Minibinder design against a DUF2018 family protein

The target was a DUF2018 family protein, or possibly one domain of it.

Target sequence: MDIFDEMFAKTPKEKFIETIKHANLGALENVLEKLLADHIAMIELLEKNNLNENDVANFQMENSLLIDERKNDFYIGLSAQILGHEG

Starting binder, a helical protein of 71 residues: SRRAELVAELAELVEEQGDPFADRLLERLGASGRSPELRRGAVLWLFHEAQEMPPEELRRFLEEERRRARR

Predicted starting complex, target first:
């Protein structure tokens, strides 16, 4: 019982911050470059559909609970990418 | 070597149970998605934690998860 509580006492965000603190800088660079590329691609696709950064900002304001929930998924994924590149 | 043996047992458990085990980890982490990438991430997170926890605590985790699997 105590072990489960301790293992899951850290949020995905907290684990991500710890992972960054000890990460290989090359691994961090690779993850950040991928994030930048994905972000740019998403912007280009939005513009092809006549959406822009204002539409994104409005969505965020109107859907903050959804955004907050999805952050856990991203923190888990980013941490895994960093940990998988260490070697 | 006590920790190394327990980590090897953890690896066996993860292989035996597959995606259902990873999905339980994701549920405990508060994840909403269930993709192969997220599953791999949860498992990597677990192994990273297993390298840091006291061996007796890792043993208790394994015992509980094996008991759960028998159900």
């Amino acid at each position: 019982m105590d072990i489960f509580d301790e293992m899951f006492a850290k949020t995905p965000k907290e684990k991500f911050i710890e992972t960054i603190k000890h990460a290989n800088l090359g691994a961090l660079e690779n993850v950040l470059e991928k994030l930048l590329a994905d972000h740019i691609a998403m912007i280009e696709l939005l513009e092809k559909n006549n959406l822009n950064e204002n539409d994104v900002a409005n969505f965020q304001m109107e859907n903050s609970l959804l955004i907050d929930e999805r952050k856990n998924d991203f923190y888990i994924g980013l941490s895994a990418q960093i940990l998988g590149h260490e070697g | 070597s006590r920790r190394a043996e327990l980590v090897a047992e953890l690896a066996e458990l993860v292989e035996e149970q597959g995606d259902p085990f990873a999905d339980r980890l994701l549920e405990r982490l508060g994840a909403s998605g269930r993709s192969p990438e997220l599953r791999r991430g949860a498992v990597l997170w677990l192994f990273h934690e297993a390298q840091e926890m006291p061996p007796e605590e890792l043993r208790r985790f394994l015992e509980e998860e094996r008991r759960r699997a028998r159900r």

The starting site included the target's N-terminal stretch, around Ile3, Phe4, Met7, Phe8 and Lys15, and a helical face running from Asn72 to Leu83. All structures and binding effects here were computed, and none is an experimental finding. Each round mutated the template, the best design so far. Mutated residues are the binder's, and the residues they contact are the target's.

Round 1. Leucine 44 to isoleucine and phenylalanine 61 to leucine changed residues that packed on Ala80 and on Ile3, Phe4 and Met7, respectively. The predicted binding verdict was favorable, and this became the template. Ile44 kept Ala80, while Leu61 released Phe4, which binder Phe21 picked up. The smaller leucine may have allowed this repacking, though neither mutation was tested alone.

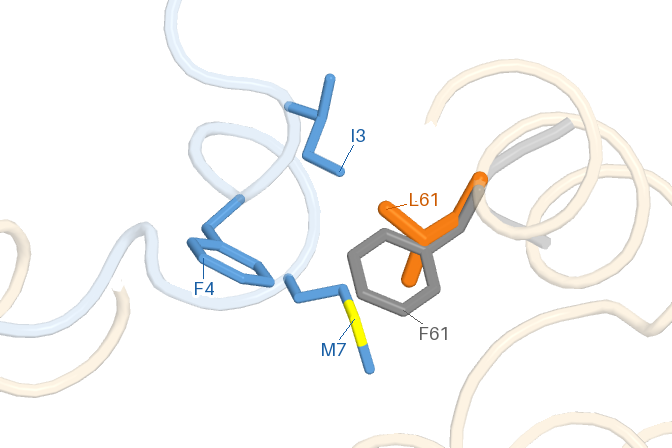
Phenylalanine 61 to leucine beside target Ile3, Phe4 and Met7, with the old side chain gray, the new one orange and target residues blue. Each close-up shows one of several predicted models, with close polar atoms joined by dashes; some don't hold up in repeat predictions, and the text doesn't count them.

Round 2. Leucine 25 to valine and tryptophan 45 to tyrosine followed. The leucine had touched Phe4 and Phe8, the tryptophan Phe8, Pro12, Lys15 and Ile76. With both present, the modelled hold tightened, and both were kept. Val25 retained its partners, Tyr45 exchanged Pro12 for Ser79, and binder Leu29 reached Pro12. Smaller side chains perhaps let the helices settle closer.

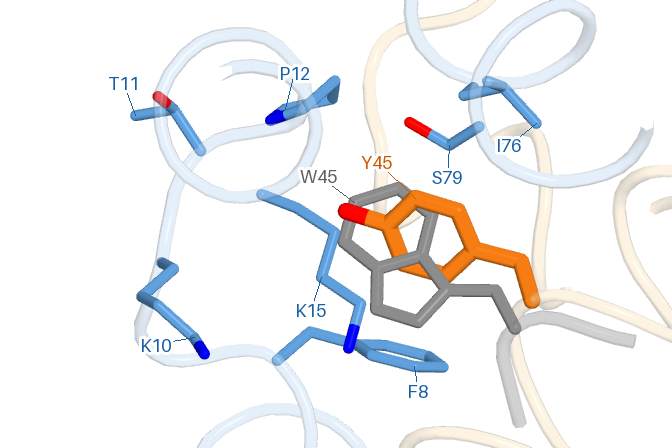
Tryptophan 45 to tyrosine among target Phe8, Pro12, Lys15, Ile76 and Ser79.

Round 3. Alanine 31 to aspartate, tyrosine 45 to glutamine and leucine 46 to isoleucine came together. Ala31 had grazed Asn72, Asp73 and Ile76, Tyr45 had covered Phe8, Lys15, Ile76 and Ser79, and Leu46 had touched Met7 and Phe8. In summary, the prediction was a large setback. No reliable complex emerged. Losing the aromatic ring or placing an acid near Asp73 could have contributed.

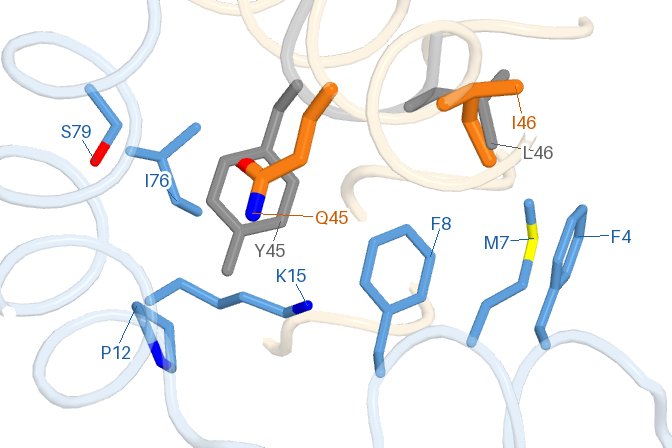
Tyrosine 45 to glutamine and leucine 46 to isoleucine near target Met7, Phe8, Lys15 and Ile76.

Round 4. Phenylalanine 21 to tyrosine altered a partner of Phe4, and glutamate 37 to tryptophan replaced a residue that only brushed Gln81. Predicted affinity was compromised, so the template stood. Tyr21 still met Phe4 and Trp37 packed on Gly77 and Gln81, but binder Arg28 lost Asp5 and binder His48 lost its hydrogen bond to Lys15. The contacts did not clearly explain the decline.

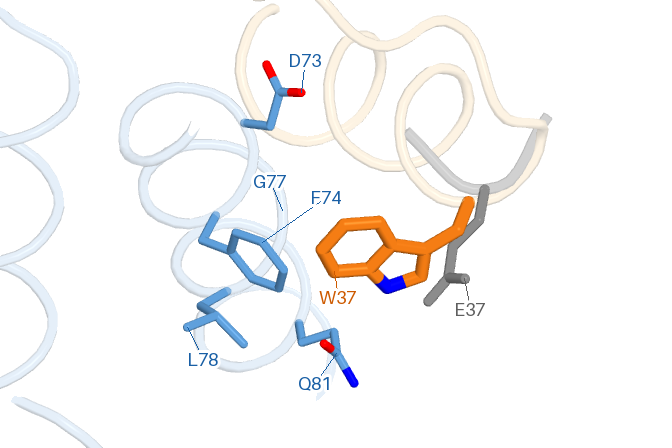
Glutamate 37 to tryptophan near target Gly77 and Gln81.

Round 5. Isoleucine 44 to asparagine and glutamate 65 to aspartate were tried at residues resting on Ala80 and Ile3. Binding dropped sharply, per the model, and the pair was discarded. The binder's placement became uncertain. A polar amide probably made a poor partner for the methyl group of Ala80, although the shortened acid may have mattered too.

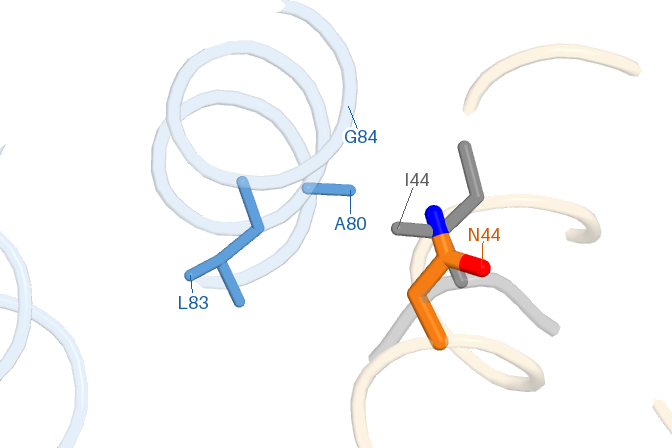
Isoleucine 44 to asparagine beside target Ala80, Leu83 and Gly84.

Round 6. Phenylalanine 21 to glutamate and alanine 42 to isoleucine replaced a ring against Phe4 and a methyl group barely reaching Ile76. Once they were introduced, predicted binding weakened greatly, and neither was kept. No dependable pose was found. A charge beside Phe4, or crowding at position 42, could have been responsible.

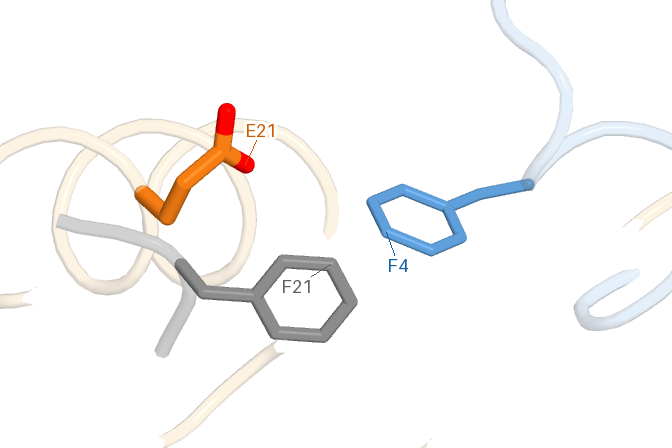
Phenylalanine 21 to glutamate beside target Phe4, with the variant overlaid on the template's pose.

Round 7. Leucine 29 to alanine shortened a side chain spanning Phe8, Pro12 and Ile76, while isoleucine 44 to threonine changed the partner of Ala80. The computed verdict was strongly unfavorable, leaving the template in place. The model could not dock this variant convincingly. Both mutations removed nonpolar surface, the likely cost.

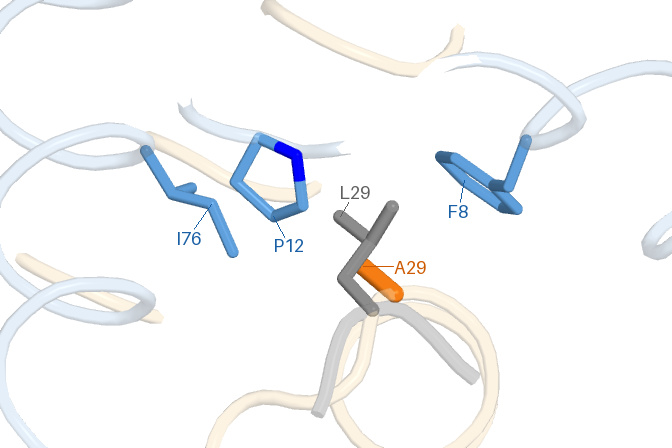
Leucine 29 to alanine among target Phe8, Pro12 and Ile76.

Round 8. Valine 25 to isoleucine enlarged a residue on Phe4 and Phe8, and leucine 38 to lysine replaced one on Asp73 and Ile76. The predicted hold loosened, and the pair was dropped. Ile25 kept its partners. Lys38 formed a salt bridge with Asp73 but left Ile76, and the binder loop lost backbone hydrogen bonds to Asn72 and Asp73. The charge pair apparently did not repay those losses.

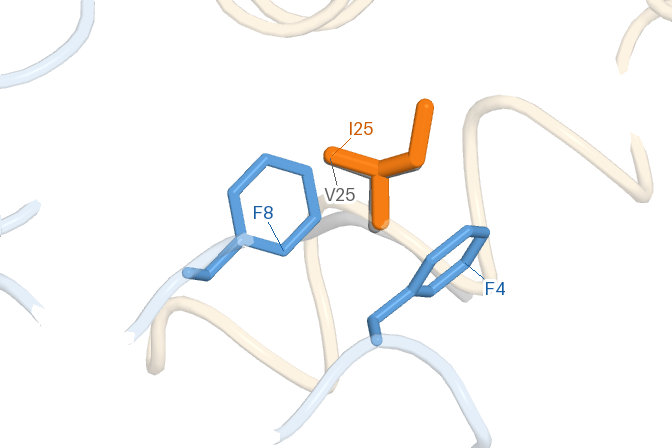
Valine 25 to isoleucine against target Phe4 and Phe8.

Round 9. Alanine 31 to isoleucine added bulk where the loop skimmed Asn72, Asp73 and Ile76, and leucine 46 to methionine changed a contact with Met7 and Phe8. This amounted to a major predicted setback, and the template remained. There was no trustworthy pose to inspect, but the loop may have lacked room for a larger residue.

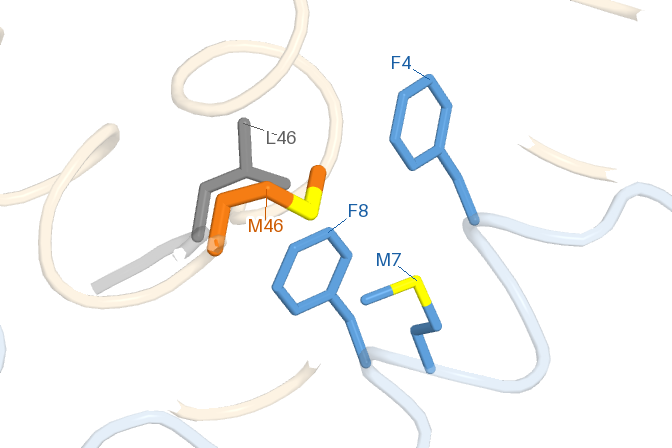
Leucine 46 to methionine near target Phe4, Met7 and Phe8.

Round 10. Valine 25 to leucine restored the original residue on Phe4 and Phe8, while glycine 30 to proline replaced one whose backbone hydrogen-bonded to Asn72. Modelled affinity was badly compromised, and both were rejected. Leu25 kept both rings, but Pro30 lost the bond and binder Leu29 left Pro12. Proline, rigid and lacking an amide hydrogen, probably disturbed the loop.

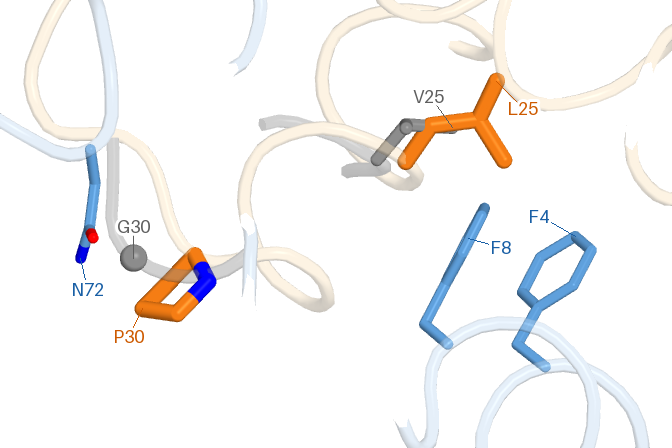
Valine 25 to leucine and glycine 30 to proline with target Phe4, Phe8 and Asn72.

Round 11. Alanine 31 to leucine, serine 32 to asparagine and glutamate 64 to methionine were tried together. Ala31 had lain lightly against Asn72, Asp73 and Ile76, Ser32 had hydrogen-bonded to Arg70 and Asp73, and Glu64 had touched Ile3. Binding fell steeply, per the model, and none was retained. The pose was unresolved, as with the earlier replacements of Ala31, again suggesting a cramped loop.

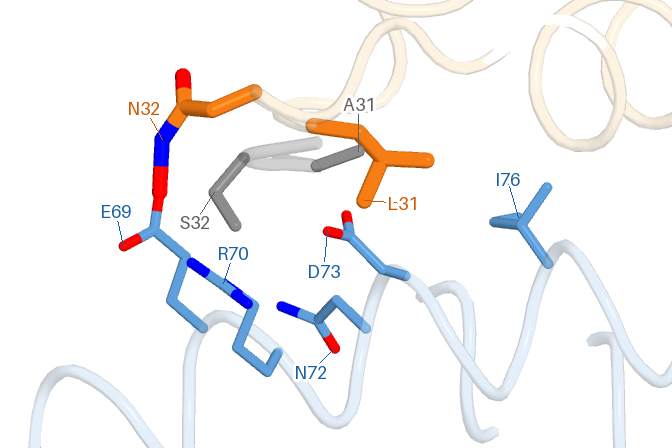
Serine 32 to asparagine and alanine 31 to leucine near target Arg70, Asn72, Asp73 and Ile76.

Round 12. Leucine 46 to isoleucine reshaped a contact with Met7 and Phe8, and glutamate 57 to glycine removed an acid close to Glu6. With these introduced, predicted binding weakened, so the template stayed. Ile46 kept its partners and Gly57 made no lasting contact, while binder Phe21, Arg24 and Val25 all left Phe4. Branching at 46 or a more flexible helix at 57 may have shifted the packing.

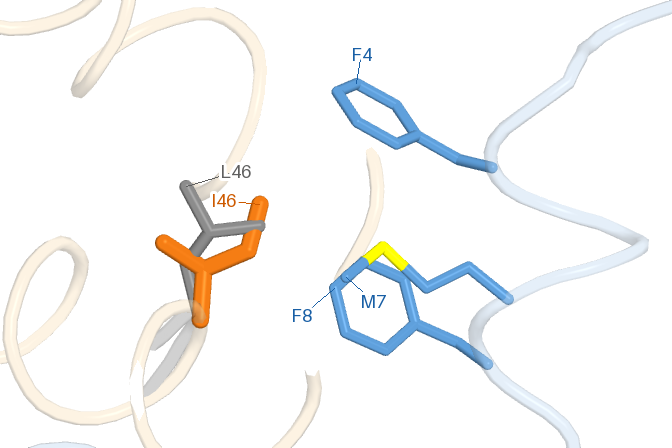
Leucine 46 to isoleucine near target Phe4, Met7 and Phe8.

Round 13. Glycine 41 to alanine added a methyl group in slight contact with Ile76 and Ala80, and leucine 46 to alanine trimmed the residue on Met7 and Phe8. The modelled verdict was favorable, making this the template. Ala41 also brushed Gly77, and Ala46 touched only Phe8. Alanine may have steadied the helix at 41 or relieved crowding at 46.

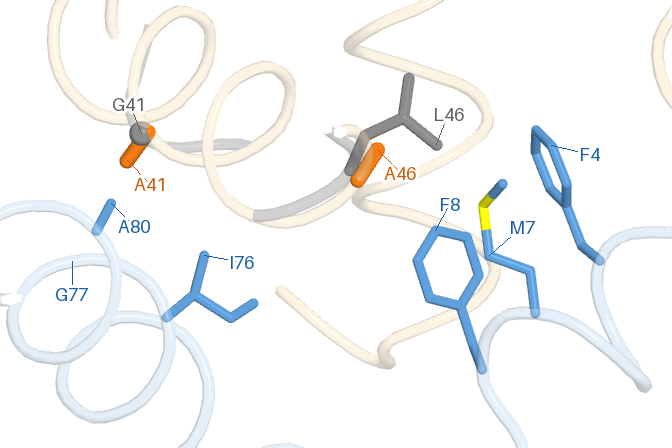
Leucine 46 to alanine and glycine 41 to alanine near target Met7, Phe8, Ile76, Gly77 and Ala80.

Round 14. Phenylalanine 21 to tryptophan and alanine 46 to isoleucine enlarged residues on Phe4 and Phe8, respectively. The predicted hold loosened greatly, and neither was carried forward. Ile46 reached Met7 as well as Phe8, but Trp21 lost Phe4. The binder also lost salt bridges to Lys10 and the Arg28 hydrogen bond to Phe8's backbone, suggesting that extra bulk displaced this stretch.

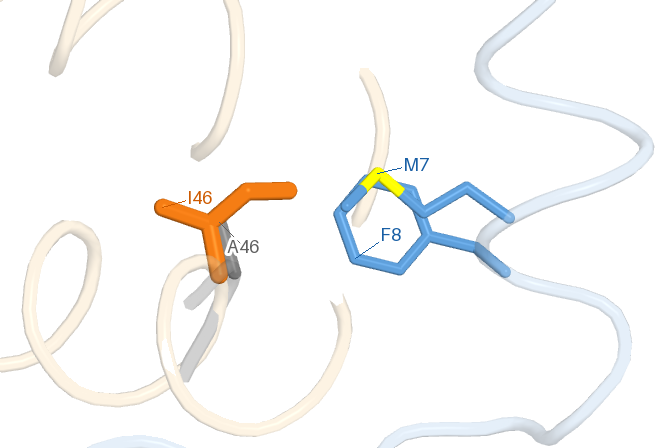
Alanine 46 to isoleucine against target Met7 and Phe8.

Round 15. Glycine 33 to serine, proline 55 to valine and glutamate 57 to leucine were combined. Gly33 had bonded to Asp73 through its backbone, Pro55 had made no steady contact, and Glu57 had sat near Glu6. The result was a predicted improvement and the next template. Ser33 kept the bond, Val55 stayed clear, Leu57 packed on Glu6, and binder Leu26 gained Ile76. Exchanging charge repulsion for packing plausibly helped, though that mutation was not isolated.

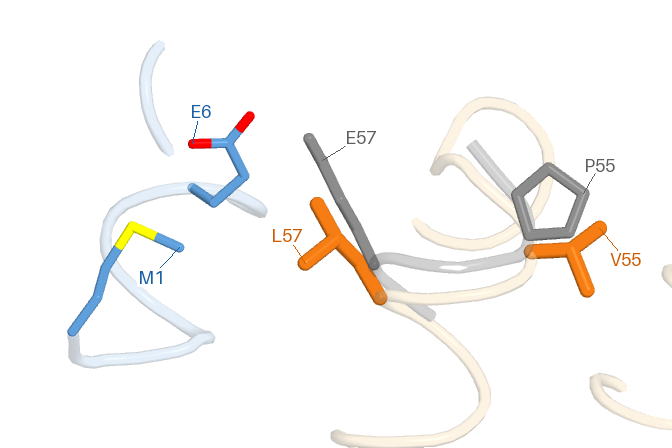
Glutamate 57 to leucine and proline 55 to valine near target Met1 and Glu6.

Round 16. Arginine 24 to histidine and leucine 57 to valine changed residues lying on Phe4 and Glu6. Computed affinity was compromised, and the template was retained. Both contacts survived and His24 added a hydrogen bond to Asp2, but binder Arg28 lost its bond to Phe8's backbone. That loss, or valine's weaker helix preference, may have been the cost.

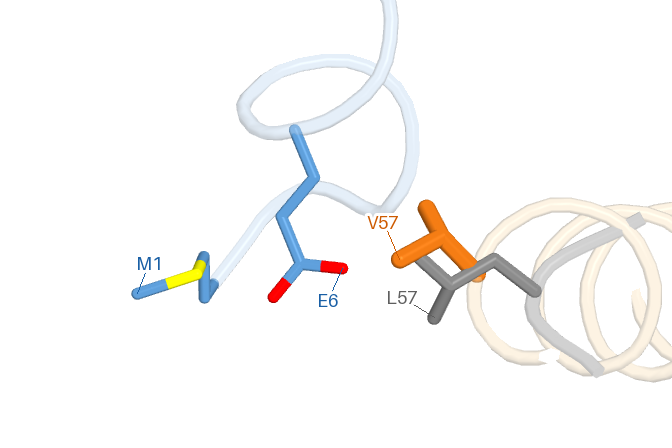
Leucine 57 to valine near target Met1 and Glu6.

Round 17. Leucine 29 to alanine was tried with glutamate 49 to aspartate. Leu29 had packed on Phe8, Pro12 and Ile76 and bonded to Asn72 through its backbone, while Glu49 had packed on Met7, Phe8 and Lys15, forming a salt bridge with the lysine. Binding dropped heavily, per the model, and the pair was set aside. Ala29 lost Pro12 and Asn72, and Asp49 kept only the salt bridge. Both probably lacked the reach needed for packing.

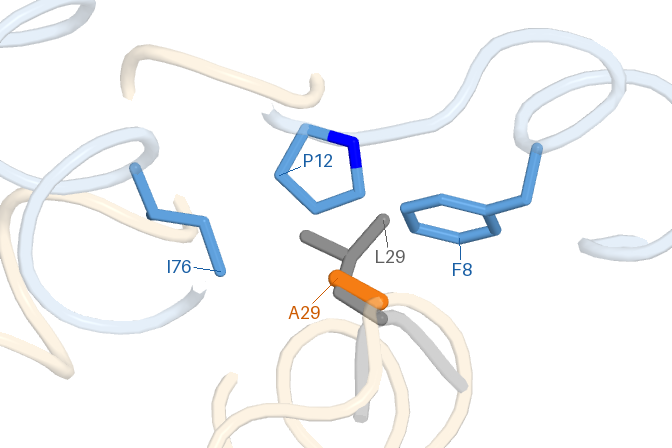
Leucine 29 to alanine beside target Phe8, Pro12 and Ile76.

The best design came from round 15 and carried the mutations of rounds 1, 2, 13 and 15. It was predicted to bind far better than the start, with a confidently modelled interface.

Final sequence: SRRAELVAELAELVEEQGDPFADRVLERLGASSRSPELRRAAVIYAFHEAQEMPVELLRRLLEEERRRARR

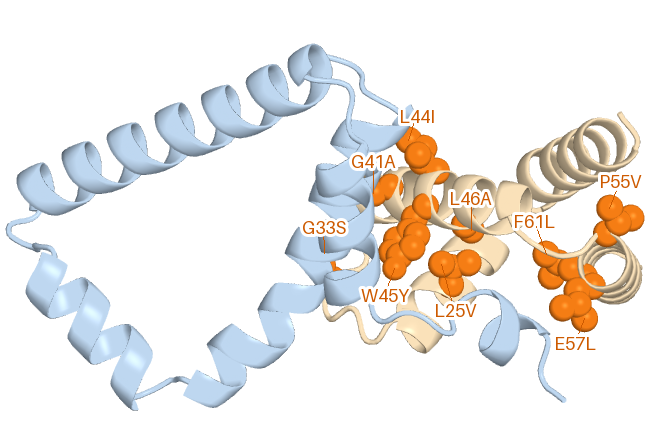
The final complex, with the target pale blue, the binder pale orange and side chains that differ from the start as orange spheres.

Although mutations were always tested in groups, the predictions favored close nonpolar packing on target Ile3, Phe4, Met7, Phe8, Ile76 and Ala80. In the binder, that meant phenylalanine at 21, valine at 25, leucine at 29, 38 and 61, isoleucine at 44, tyrosine at 45 and alanine at 41 and 46. They also favored small residues at binder positions 30 to 33, bonding to target Asn72 and Asp73, along with binder Arg28 reaching Asp5 and Phe8, Glu49 pairing with Lys15, and leucine at 57 beside Glu6. They disfavored designs with polar residues at 44, bulk at 31 or 46, proline at 30, shortened side chains at 29 or 49, or a salt bridge gained at 38 at the expense of packing.